The target is NIS1, a secreted protein from fungi of the order Diaporthales. Its modelled binding site consists mostly of beta strands, together with some loop residues and the last residue of the chain shown.

Target sequence: MRASSVLTASASLFSLAHARIFGVGVPSTIKPGDTFDLIIEAQNYIQPVTDVAIAVGYSLGGAPAADGLGIFLTAFDLVDESNVPVNYNKSVTLPATAHTGAATFTASLTTLYGARYEPTLVPFSISFTIGNETSTAYVYDGL

The binder is a 113-residue nanobody with this starting sequence: QVQLQESGGGLVQAGGSLRLSCAASGNDLSHYAVGWYRQAPGKEREFVAAIFTNGITDYADSVKGRFTISRDNAKNTVYLQMNSLKPEDTAVYYCASGARRYWGQGTQVTVSS

Co-folded model of the target and the binder:
């Protein structure tokens, strides 16, 4: 299986690729109590990146106070998923007690850029609706 | 309806400067990340610079130290200051938001040697 060996070596080279998180997405409408996928959009980047964690929350109406997350939902350790230029998902549950209406989903990504490991807080903010059904349509913030 | 409009492109000699503007209507850019991209003839569109809502910026290595992205929230406008321009900076420049769901029509930058 010489072709498999070449593909294995090519896959190993992909594991050395660098990637950065450029965006996040959530369903445009989310039902209280539902578990939904947070889409994390990653693309090639020429410097190494250590994505440490992403913390997520929401607020009713507009965005929360500056640098705030509103009502905390959850957080994820991302270290093992860093530098992979493929979109991936994290499961998030909206509390069953969430009130319906216009809302804002917020995220704070803690990341270390480049060989200096420059610690950076990257914010994302997405308007969505808390409603009767979780949509298949998504809304995004990012580059 | 979100609409983005680039302006400020033109012809400039190598070593010169231009300032591009990205004005928005239909959304408030102060609440979203904004990116600049460029596309040279026959090439893929490539990332140039970004600004996040907290003021953090990022740059492609090819433009780092020469280009500066900034935001004027009162004018709902994002700028790209381009200094020390090179012929390889020749491209159509686009601004984008919504994780590349909304794009302007582009502005041509041509750098002569």

All structures and binding effects described here are computed, and none is measured. Numbering runs sequentially along each chain and follows no antibody scheme.

At the start, the binder's CDR1 loop lies against target D141 and G142. CDR2 meets target R20, L143 and the strand from T120 to P123, while CDR3 reaches target E41, Q43, Y140, G142 and L143. Each trial makes one mutation in the parent sequence, meaning the best design so far.

Trial 1. How should the R101E variant rank against the parent sequence in binding the target?

Prediction: Below it. In CDR3, R101 forms a salt bridge with target E41 and rests against target Y140. The variant cannot be placed reliably, but glutamate probably replaces the attraction to E41 with repulsion.

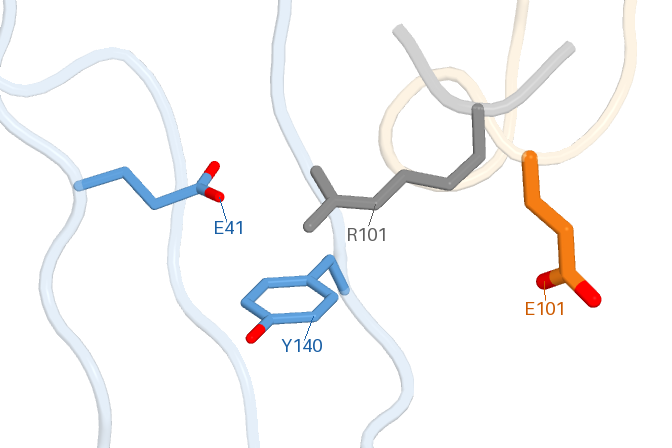
R101E is shown with target E41 and Y140, with the old side chain in gray, the new one in orange and target residues in blue. Each close-up shows one of several predicted models, with close polar atoms joined by dashes; the text goes by what most predictions agree on, which may be fewer bonds.

Trial 2. Would N54T make the binder better?

Prediction: Probably not; it looks worse. N54 in CDR2 hydrogen-bonds to the backbone of target L121 and touches target P123. Threonine's contacts are uncertain, though its shorter, branched side chain may suit this loop less well.

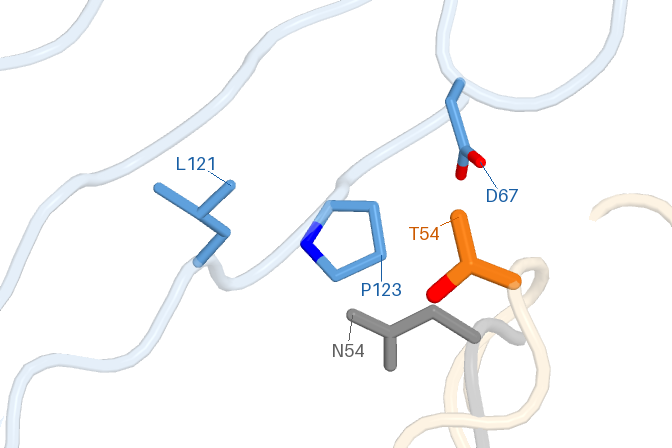
N54T is shown with target D67, L121 and P123.

Trial 3. How does A99V look for binding?

Prediction: Poor; binding deteriorates. A99 in CDR3 sits against target G142, their backbones joined by a hydrogen bond. No dependable pose emerges for valine, but such a close approach plausibly leaves little room beyond alanine's methyl group.

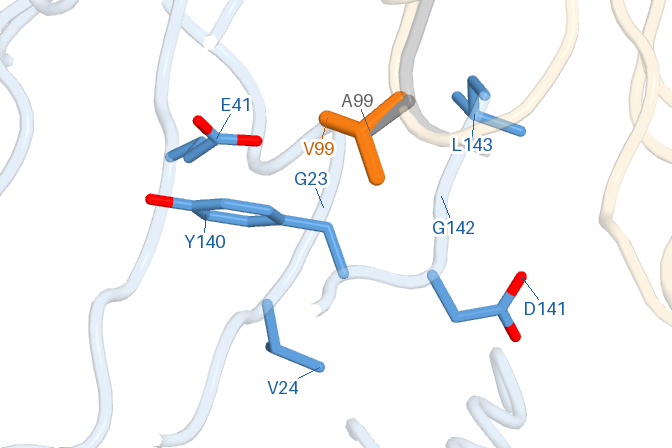
A99V is shown with target V24, E41 and Y140 through L143.

Trial 4. Imagine a binder that differs from the parent sequence only by R100G. How would its affinity compare?

Prediction: Lower affinity. R100 in CDR3 hydrogen-bonds to target Q43 and to the backbone of target L143, and also leans against that leucine. The variant's placement is unclear, but glycine has no side chain to offer these partners and may loosen the loop.

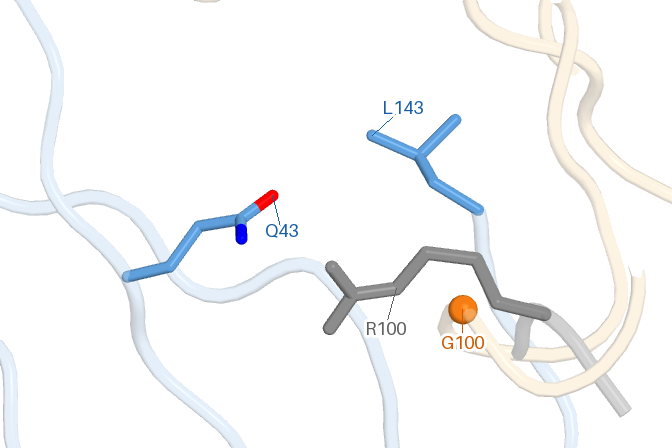
R100G is shown with target Q43 and L143.

Trial 5. Where should A99Q rank against the parent sequence?

Prediction: Below it. Glutamine's contacts cannot be assigned with confidence. It is polar and flexible where valine is nonpolar and branched, so their shared drawback is probably size, which could disturb the backbone pairing with target G142.

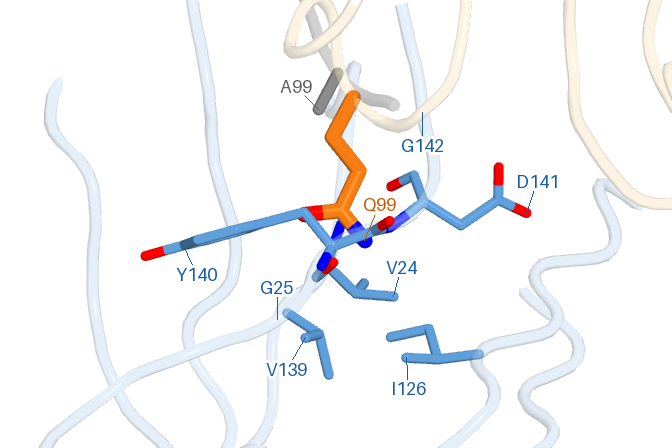
A99Q is laid onto the parent's pose, near target V24, I126 and V139 through G142.

Trial 6. Would A33K improve the binder?

Prediction: Probably not; binding looks weaker. A33 in CDR1 makes a backbone hydrogen bond to target D141 and nestles against target G142. Although lysine might seem a good partner for the aspartate, the variant has no trustworthy pose, and the long side chain may simply not fit.

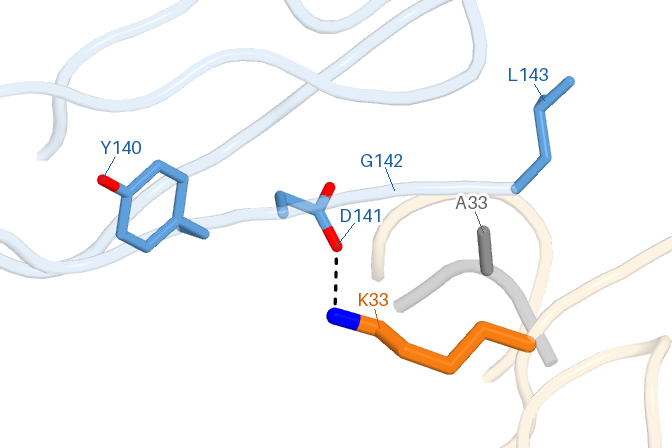
A33K is shown with target Y140 through L143.

Trial 7. What is the outlook for binding with G35M?

Prediction: Poor; binding weakens. Binder G35, at the end of CDR1, only grazes target L143. Methionine's position is unresolved, so crowding around that leucine is just one possible explanation.

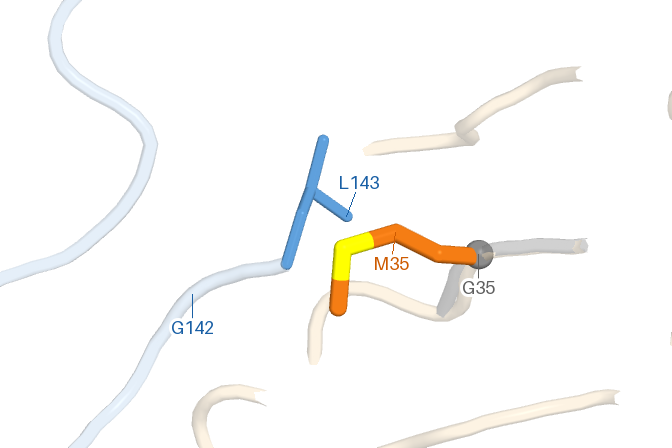
G35M is laid onto the parent's pose, beside target G142 and L143.

Trial 8. Suppose the only mutation is A50V. How would affinity compare?

Prediction: Lower than that of the parent sequence. A50 in CDR2 makes a nonpolar contact with target L143. Valine keeps that chemistry but adds bulk, which suggests a tight space, although there is no reliable structure to confirm it.

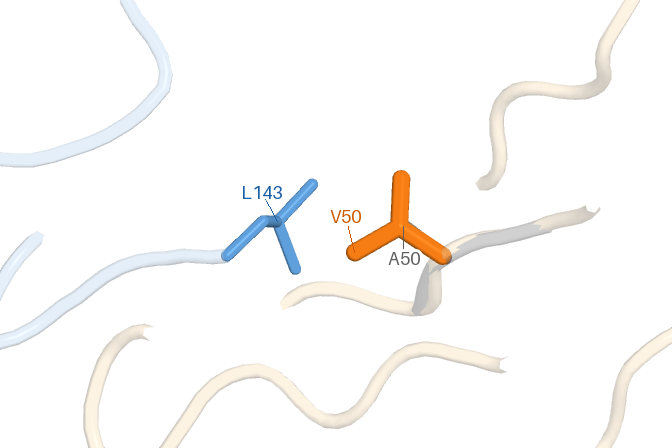
A50V is laid onto the parent's pose, beside target L143.

Trial 9. How should R101L rank against the parent sequence?

Prediction: Below it. Leucine could in principle lie against target Y140, but it cannot replace arginine's salt bridge to target E41. With the variant's geometry uncertain, the missing positive charge is the likeliest cause.

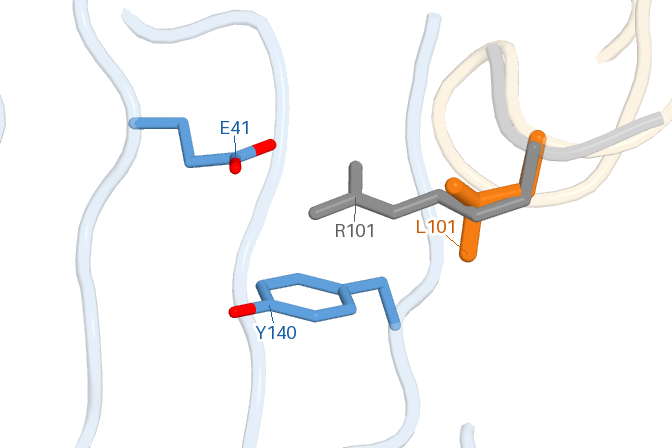
R101L is laid onto the parent's pose, beside target E41 and Y140.

Trial 10. Would H31R make the binder better?

Prediction: Probably not; it looks about the same. H31 in CDR1 only brushes target S125, so there may be little to lose, and no arginine contacts can be established. The parent sequence remains the starting design.

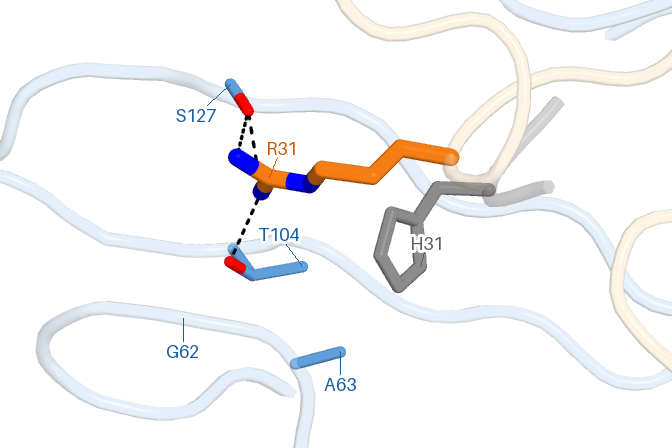
H31R is shown with target G62, A63, T104 and S127.

Trial 11. How does H31L look for binding?

Prediction: Promising; binding improves. Where histidine hardly reaches target S125, L31 makes a backbone hydrogen bond to it and settles against target A63. Leucine's nonpolar side chain probably suits the alanine's methyl group and helps seat the loop against the strand. H31L is carried forward.

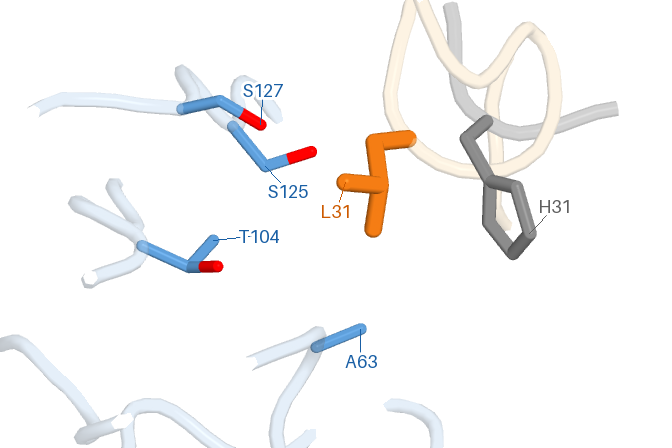
H31L is shown with target A63, T104, S125 and S127.

Trial 12. Imagine R100G again, now in the parent sequence carrying L31. How would affinity compare?

Prediction: Lower affinity. The mutation again removes the side chain that hydrogen-bonds to target Q43 and the L143 backbone, and the resulting pose is doubtful. The gain in CDR1 apparently does not make this arginine dispensable.

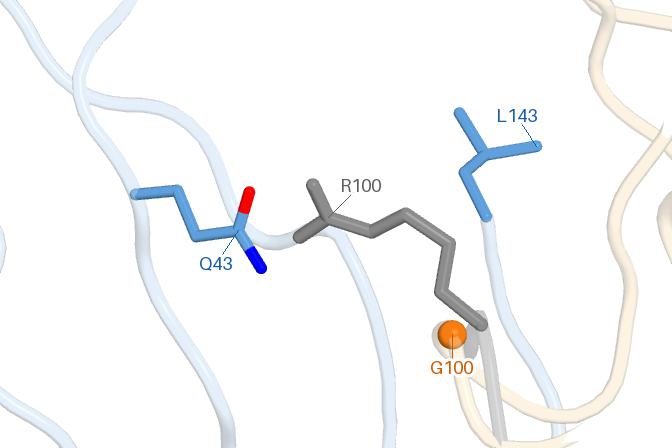
R100G is shown beside target Q43 and L143.

Trial 13. How should the F52Y variant rank against the parent sequence?

Prediction: Far above it. F52 in CDR2 lies against a nonpolar patch formed by target V122, P123 and L143. Tyrosine preserves those contacts and adds a hydrogen bond to target R20, which also pairs with binder D58. The large gain probably arises because the ring still covers the patch while its new hydroxyl finds a polar partner at the edge. F52Y joins the parent sequence.

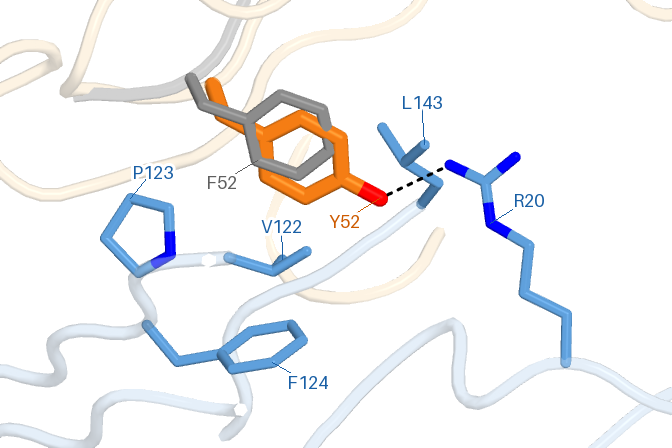
F52Y is shown with target R20, V122, P123, F124 and L143.

Trial 14. Would T53S make the binder better?

Prediction: Probably, yes. Threonine and serine at this CDR2 position both merely skim target P123 and S125, and neighboring binder N54 loses its hydrogen bond to the target L121 backbone. The contacts do not explain the gain. T53S is kept alongside H31L and F52Y.

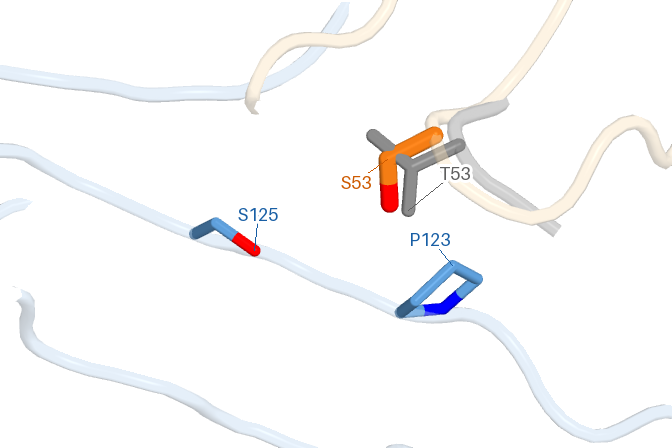
T53S is shown with target P123 and S125.

Trial 15. How does A50L look for binding?

Prediction: Very poor; binding deteriorates sharply. Like alanine, L50 touches target L143, but the binder shifts, and its A33 and Y52 lose the contacts they make with L143 in the parent sequence. Together with A50V, this suggests that extra bulk here keeps the target's leucine from settling among the surrounding binder residues.

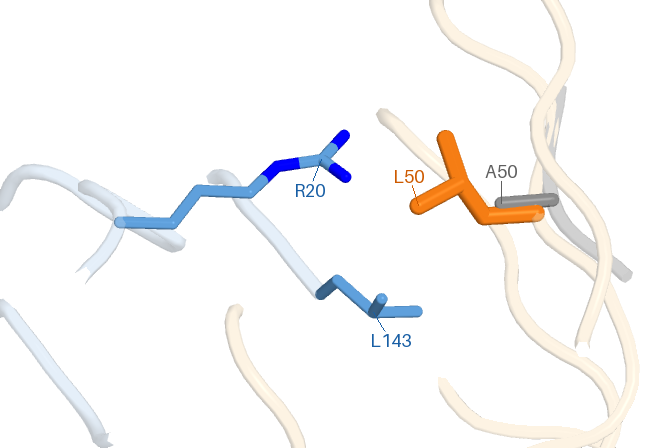
A50L is shown with target R20 and L143.

Trial 16. Picture the parent sequence with R101G as its only change. How would its affinity compare?

Prediction: Much lower affinity. Glycine offers neither a charge for target E41 nor a side chain to rest on target Y140, and the variant has no well-defined pose. Since glutamate and leucine also fare worse here, arginine's combination of charge and reach appears to matter.

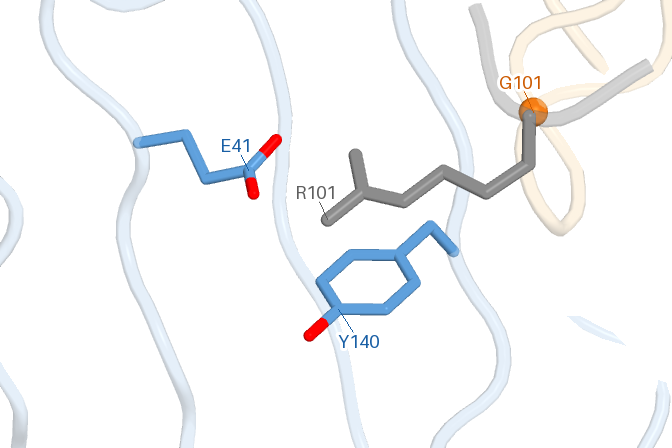
R101G is laid onto the parent's pose, beside target E41 and Y140.

The best design overall carries H31L, F52Y and T53S. It is predicted to bind far better than the starting design, and its interface is modelled with confidence.

Final sequence: QVQLQESGGGLVQAGGSLRLSCAASGNDLSLYAVGWYRQAPGKEREFVAAIYSNGITDYADSVKGRFTISRDNAKNTVYLQMNSLKPEDTAVYYCASGARRYWGQGTQVTVSS

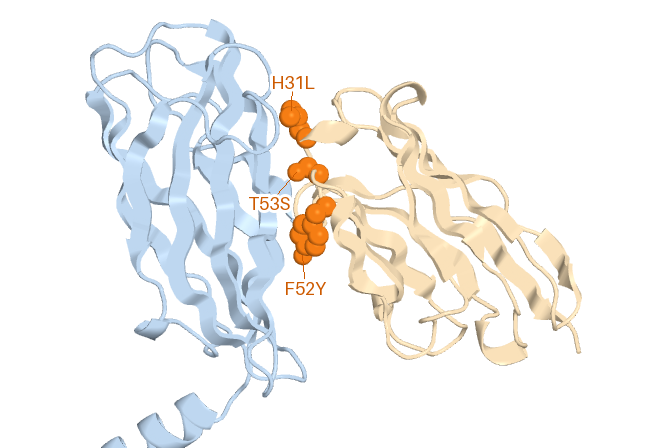
The final complex is shown with the target in pale blue, the binder in pale orange and the side chains changed by H31L, F52Y and T53S as orange spheres.

For this target, the predictions favor a binder that fits closely around target D141, G142 and L143 using small residues: A33, G35, A50 and A99. Of these, A33 and A99 also supply backbone hydrogen bonds. Around them, the predictions favor arginine at binder position 100 for target Q43 and L143, and at position 101 for target E41 and Y140. Binder Y32, against target I126, S127 and D141, and binder D58, paired with target R20, also belong to the final interface, though neither is tested.

The predicted gains come from a nonpolar leucine at binder position 31 beside target A63, a serine at 53 whose benefit is unexplained, and above all a tyrosine at 52 that covers the nonpolar patch while hydrogen-bonding to target R20. The predictions argue against enlarging the binder's small residues at 33, 35, 50 and 99, replacing either CDR3 arginine, or exchanging N54 for threonine.